Researcher: The target is a rhodanese-like domain-containing protein from Hymenobacter.

Target sequence: MVVLDVRTPEEFSTGHLRGAQNLNFRDPNFPSLLAGLDTTKTYVLYCASGNRSGKASVLMQEKGFRKLVNAGAYKDLKAAGVKTE

Starting nanobody, numbered sequentially: QVQLQESGGGLVQPGGSLRLSCAASGRTSDNFVMGWFRQAPGKGREFVASIFWAAGDTDYTDSVKGRFTISRDNAKNTMYLQMNNLKPEDTATYYCARDNSLLLERDPEDYPHWGQGTQVTVSS

In silico complex, binder last:
């Protein structure tokens, strides 16, 4: 399974969940970047508020991704004790 | 504060089966990992299996693949370990653990929350 931080690289660099991969939802090439991902894996998505990760989840589902979890907002995950780096 | 309680251990013959349970208290979300670890006398805690609660993804140490099955019941807030075809080398105290990571972890130091353990003894 893979954890995707769909925030901007600037947001990611100021702090992110341990082991997260950054895939910027606001990148115009975001749909093309999804083509490099294994659609059979579980993806857990988060962003700053949950809005971008929600939209990214819908797009990924349309692209045939099998298992998607919208984990919501970075600040809420961090406050709940999820490890960061 | 998370509280974890194991049950279901016992004495069985080689080839036998047991099902362990781990009841958990306190829930805020499904974004956590739970795991089973075991400890034989004089040894450290060894990874057995883990599950990501939200999606049900699992991981197993090689020596238990095909014999052990980790599962969860969200309504009961309970994790299970079904152990089939038990062998003498499976003898240990079994612990459940919880980690607020989104990644399946095998290192016991990554798990801040632990139960008290339940003994499993496999002998003829």

Every structure and binding outcome here is predicted, with no measured affinities behind it.

What's the binding verdict on the nanobody mutation p.Asn31Arg?

Modeller: Unfavorable: weaker predicted binding. Asn31 in CDR1 grazes the target's Val69, Ala71 and Leu77, whereas the arginine variant has no reliable placement. A long, charged side chain probably suits that nonpolar patch poorly.

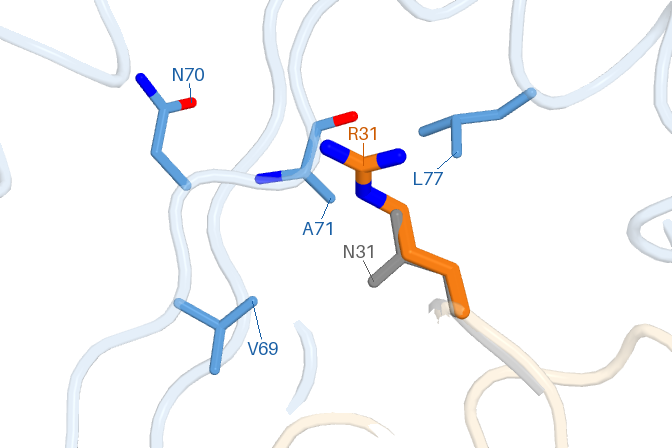
The p.Asn31Arg site near target Val69, Asn70, Ala71 and Leu77, with the old side chain gray, the new orange and target residues blue. The close-ups each come from a single predicted structure, whose polar contacts are dashed; the discussion ignores those that don't recur across predictions.

Researcher: After p.Asn31Gln, does the nanobody bind more or less avidly?

Modeller: Less avidly, the predictions suggest, and its position is again uncertain. Glutamine adds reach but still presents a polar amide to a greasy patch.

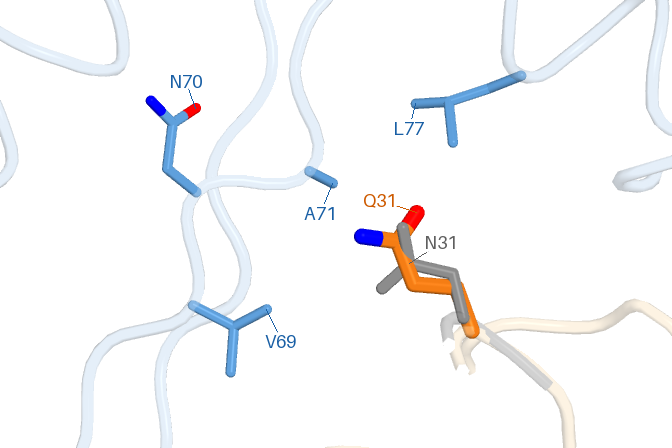
The p.Asn31Gln site with target Val69, Asn70, Ala71 and Leu77.

Researcher: Would p.Phe52Val + p.Asn100Gln + p.Leu104Ala be expected to raise or lower binding?

Modeller: Lower it sharply, most likely, with no dependable binding mode. Phe52 in CDR2 rests against target Met1 and Val44. In CDR3, Asn100 skims the target from Ala80 to Lys83, and Leu104 brushes Met1. Shrinking the hydrophobic side chains may uncover Met1, but the mutations' effects can't be separated.

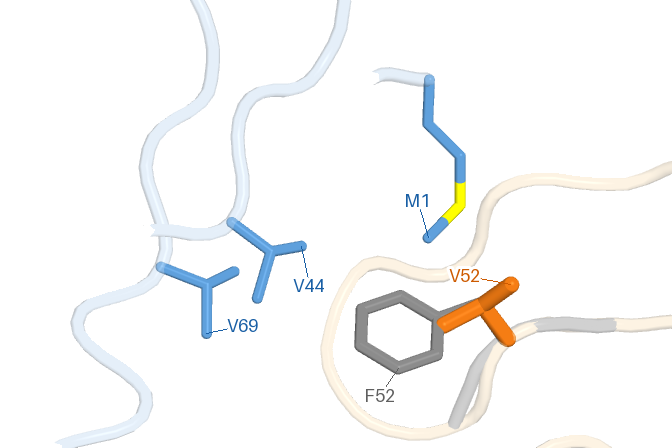
The p.Phe52Val site, overlaid on the template's pose, with target Met1, Val44 and Val69.

Researcher: Should I expect p.Leu102Ile to leave binding intact, or change it?

Modeller: Expect a change for the worse. Leu102 in CDR3 lies against target Val3, and the variant cannot be placed with confidence. Isoleucine is similarly hydrophobic but branches nearer the backbone, so shape may matter here.

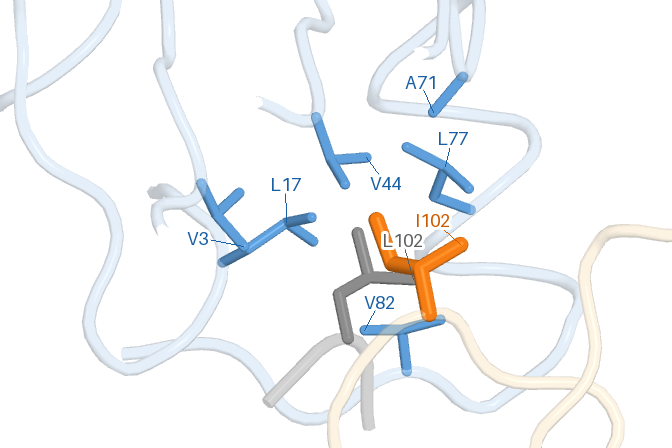
The p.Leu102Ile site amid target Val3, Leu17, Val44, Ala71, Leu77 and Val82.

Researcher: What's the verdict on p.Asp30Asn + p.Asn31Ile + p.Asn100Leu?

Modeller: Favorable: stronger predicted binding, so this becomes the template. Where the asparagines made only glancing contact, Ile31 nestles against target Ala71 and Leu77, while Leu100 meets Gly81 and forms a backbone-to-backbone hydrogen bond with Lys83. Position 30 stays off the interface, and the nanobody's Leu103 loses target Val3. Better nonpolar burial plausibly explains the gain, though no mutation earns individual credit.

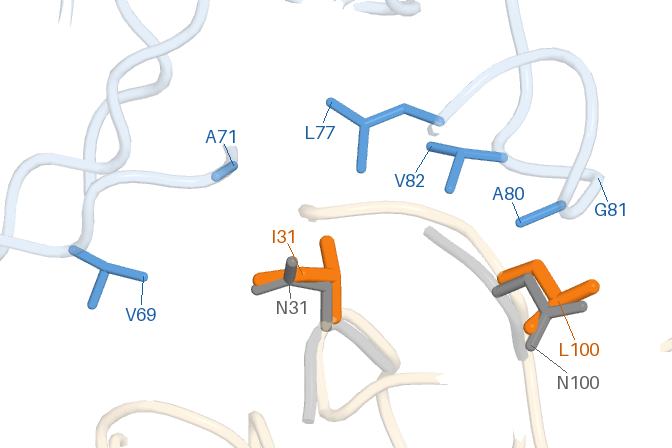
The p.Asn100Leu and p.Asn31Ile sites with target Val69, Ala71, Leu77, Ala80, Gly81 and Val82.

Researcher: With p.Ile31Arg, is binding more or less avid?

Modeller: Much less avid, by prediction. Isoleucine's fit against target Ala71 and Leu77 gives way to an unresolved pose. Together with the earlier arginine and glutamine, this suggests the patch prefers a compact hydrophobic partner.

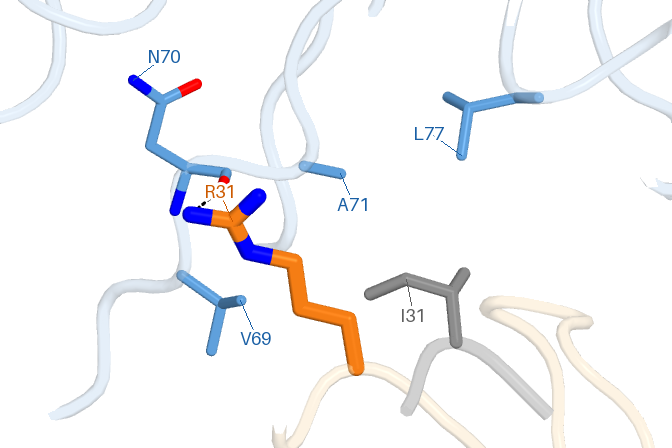
The p.Ile31Arg site with target Val69, Asn70, Ala71 and Leu77.

Researcher: Relative to the template, would p.Thr28Leu + p.Ser101Glu + p.Glu105Gln raise or lower binding?

Modeller: It is predicted to lower it greatly, leaving no trustworthy pose. Thr28 in CDR1 only brushes target Ala80, and Ser101 in CDR3 only brushes Lys83. Glu105, however, forms a salt bridge with target Arg18, which neutral glutamine cannot keep. That may contribute, alongside the other changes.

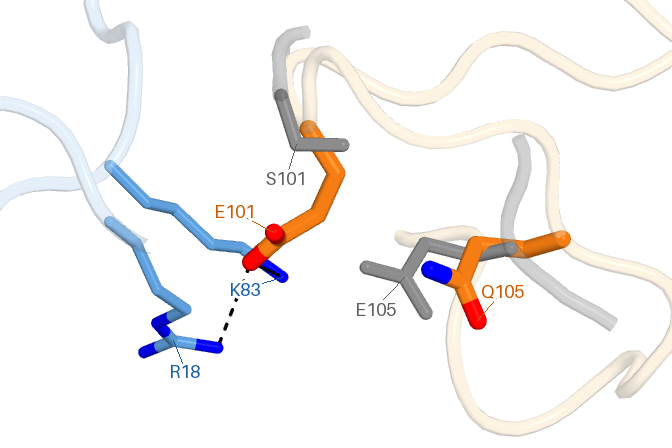
The p.Ser101Glu and p.Glu105Gln sites with target Arg18 and Lys83.

Researcher: Does p.Phe52Tyr + p.Asp57Ser + p.Asp110Pro leave binding intact?

Modeller: It changes it much for the worse in the model, and no convincing complex emerges. In the template, Asp57 in CDR2 hydrogen-bonds to target Thr42 and pairs with Lys67. Asp110 in CDR3 forms salt bridges with target Arg18 and Lys83, plus a backbone hydrogen bond to the latter. Both charges disappear, while tyrosine brings a hydroxyl toward nonpolar target Met1 and Val44. Any of these could hurt.

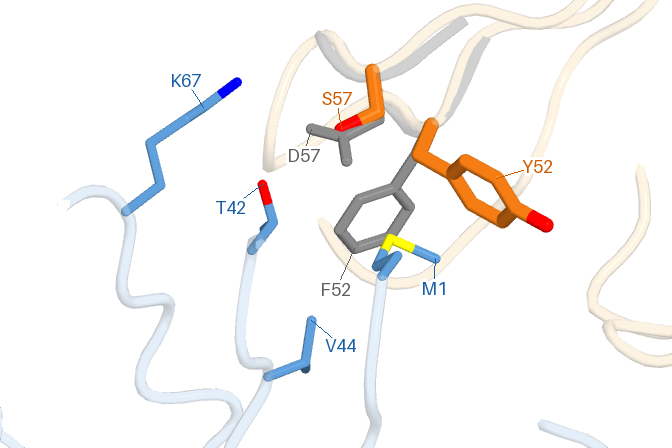
The p.Phe52Tyr and p.Asp57Ser sites, overlaid on the template's pose, with target Met1, Thr42, Val44 and Lys67.

Researcher: How is p.Asp57Phe + p.Leu102Asp + p.Asp110Arg judged?

Modeller: Very unfavorably: far weaker predicted binding, without a settled pose. Phenylalanine cannot replace Asp57's polar bonds to target Thr42 and Lys67. Aspartate puts charge where Leu102 touches target Val3 and Leu17, and Arg110 would face the target's positive Arg18 and Lys83. Each looks mismatched, though their shares are unknown.

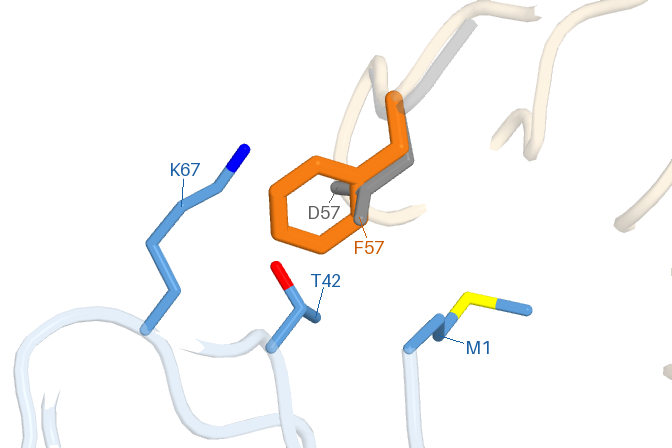
The p.Asp57Phe site, overlaid on the template's pose, with target Met1, Thr42 and Lys67.

Researcher: After p.Val33Ile + p.Asp99Gly + p.Glu109Gly, is binding more or less avid?

Modeller: More avid, the modelling indicates, and this is the new template. Position 33 in CDR1 stays clear of the target. In CDR3, Gly99 gives up aspartate's salt bridge with target Lys83, which Gly109 now grazes, unlike the glutamate before it. Leu103 regains target Val3, but Ile31 loses Leu77 and Asp110 loses its backbone bond to Lys83. These contacts don't explain the gain; perhaps the glycines let the loop settle better.

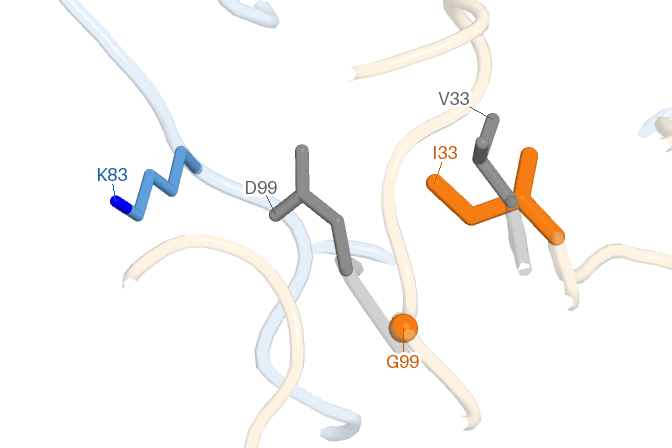
The p.Asp99Gly and p.Val33Ile sites with target Lys83.

Researcher: Would p.Phe52His + p.Leu102Val + p.Leu104Ile raise or lower binding?

Modeller: Lower it, the predictions say. His52 keeps target Met1 but loses Val44, and Ile104 drops leucine's contact with Met1. Val102 still reaches target Val3 and Leu17. Elsewhere, Ala54 slips off target Val69, while Ile31 recovers Leu77. Thinner hydrophobic coverage around Met1 and Val44 is a plausible cause.

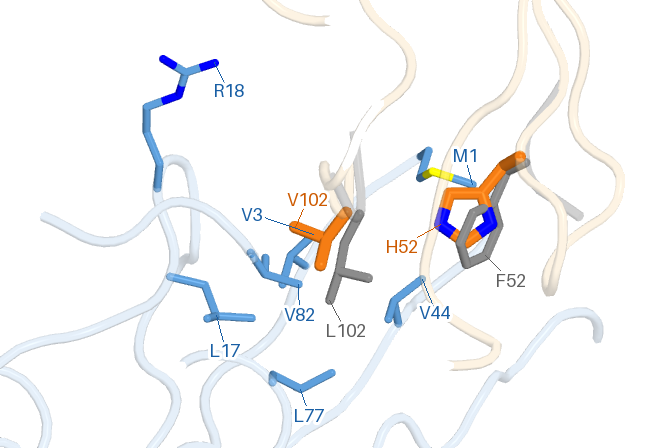
The p.Leu102Val and p.Phe52His sites with target Met1, Val3, Leu17, Arg18, Val44, Leu77 and Val82.

Researcher: Should I expect p.Asp110Trp to preserve binding or change it?

Modeller: Expect it to worsen. Tryptophan lies against target Arg18 and Lys83 but forfeits aspartate's salt bridges to them. Since this mutation comes alone, it suggests that charge pairing is worth more here than bulk.

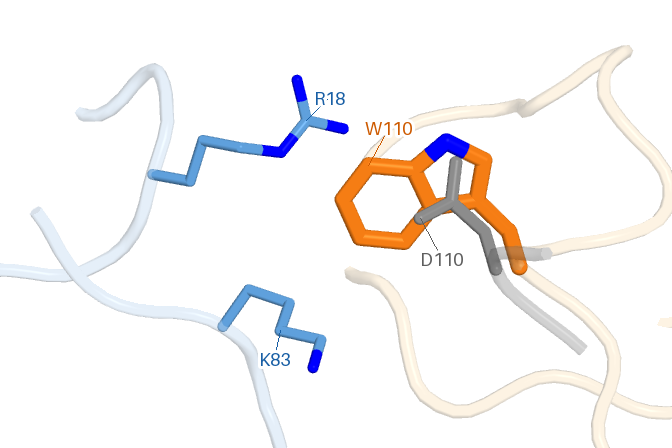
The p.Asp110Trp site with target Arg18 and Lys83.

Researcher: What's the binding verdict on p.Pro112Gly?

Modeller: Very favorable: much stronger predicted binding, and it becomes the template. Neither residue at this CDR3 position holds any lasting contact with the target. Yet Ile31 regains target Leu77, Phe52 adds Val69, and Leu100 makes its backbone bond with Lys83 while leaving Gly81. Removing proline's rigid ring may let the loop seat the whole interface better.

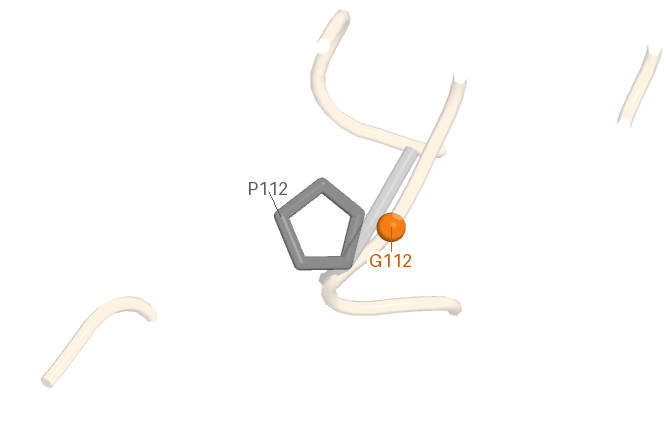
The p.Pro112Gly site, with no target residue near enough to draw.

Researcher: Does p.Asp57Glu + p.Leu102Phe + p.Glu105Met make binding more or less avid?

Modeller: Far less avid in the predictions, with no credible placement. Glutamate keeps Asp57's charge but may overshoot target Thr42 and Lys67. Leu102 now sits against target Leu77 and Val82, where phenylalanine could crowd. Methionine removes Glu105's charge at the fringe of target Arg18. The blame can't be apportioned.

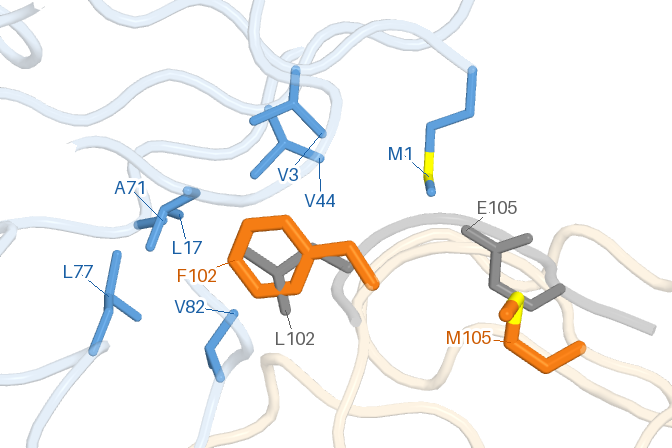
The p.Leu102Phe and p.Glu105Met sites with target Met1, Val3, Leu17, Val44, Ala71, Leu77 and Val82.

Researcher: Would p.Asn30Ser + p.Phe32Tyr + p.Leu100His be expected to raise or lower binding?

Modeller: Lower it substantially, most likely. CDR1 positions 30 and 32 stay off the target, and His100 keeps leucine's packing and backbone bond with target Lys83. Elsewhere, Phe52 loses target Val69, and Gly109 loses a backbone hydrogen bond it makes to Lys83 in the template. The effect may be indirect, since contacts at the mutated sites don't explain it.

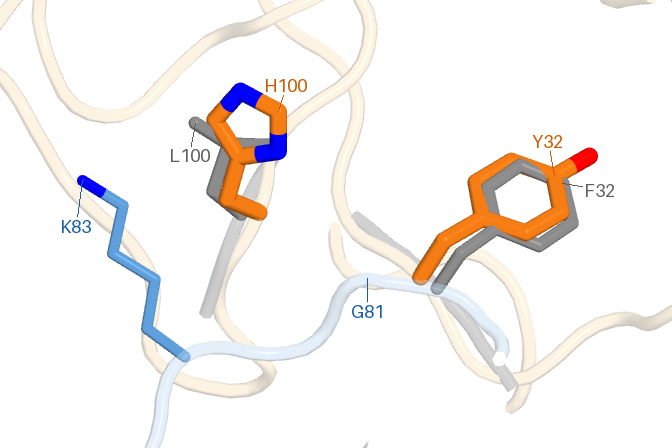
The p.Leu100His and p.Phe32Tyr sites with target Gly81 and Lys83.

Researcher: Would p.Glu105Gln alone leave binding intact, or change it?

Modeller: Change it, much for the worse, by prediction. Both side chains merely skim target Arg18, but the interface shifts. Ile31 loses target Leu77, Phe52 loses Val69, and Leu100 loses its backbone bond to Lys83. New contacts, from Leu100 to target Ala80 and from Leu102 to Val3 and Val44, apparently don't compensate. The negative charge may help orient CDR3 even without a steady salt bridge.

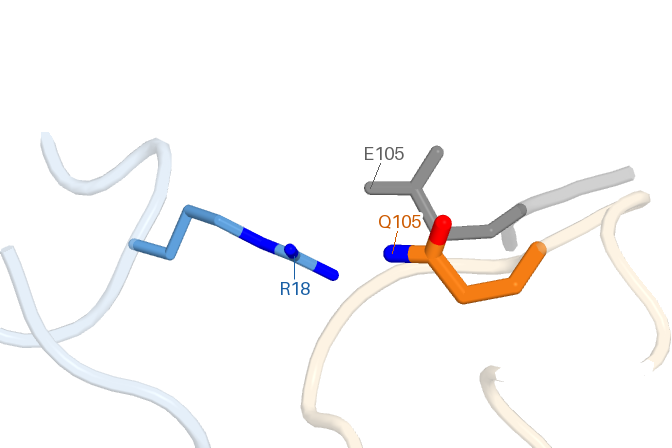
The p.Glu105Gln site with target Arg18.

Researcher: Which design comes out best overall?

Modeller: The one carrying p.Asp30Asn + p.Asn31Ile + p.Val33Ile + p.Asp99Gly + p.Asn100Leu + p.Glu109Gly + p.Pro112Gly. It is predicted to bind far better than the start, with moderate confidence in its interface.

Final sequence: QVQLQESGGGLVQPGGSLRLSCAASGRTSNIFIMGWFRQAPGKGREFVASIFWAAGDTDYTDSVKGRFTISRDNAKNTMYLQMNNLKPEDTATYYCARGLSLLLERDPGDYGHWGQGTQVTVSS

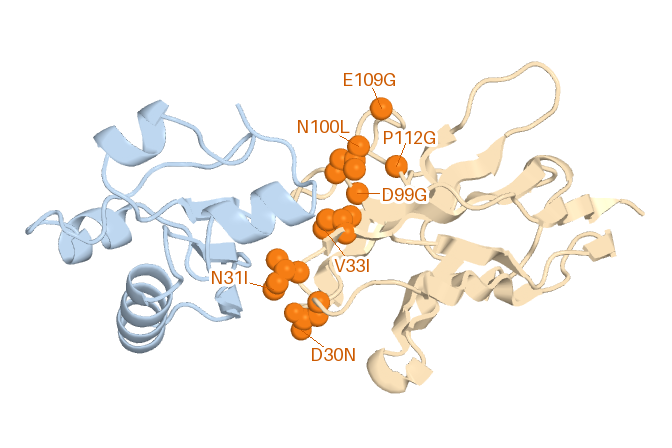
The whole final complex, with the target pale blue, the nanobody pale orange and side chains that differ from the start as orange spheres.

Researcher: So what does this target want from a binder?

Modeller: The predictions favor well-fitting hydrophobic side chains across its nonpolar face: Ile31 on target Ala71 and Leu77, Phe52 on Met1, Val44 and Val69, and Leu102 on Leu77 and Val82. Small Ala54 meets target Val69, Leu103 covers Val3 and Gly19, and Leu104 adds to Met1.

Around that face, they favor acidic partners for the target's basic residues: Asp57 for Lys67, Asp110 for Arg18 and Lys83, and Glu105 near Arg18. Backbone hydrogen bonds join Ala55 to target Lys67, and Leu100 and Gly109 to Lys83. Glycine in CDR3 is favored too, clearly at 112 and less certainly at 99 and 109, which change only as part of a group.

The predictions argue against long polar side chains at 31, replacing Leu102 even with isoleucine, and removing the charge at 105 or 110. Variants altering Phe52 or Asp57 also fare worse, though always alongside other mutations.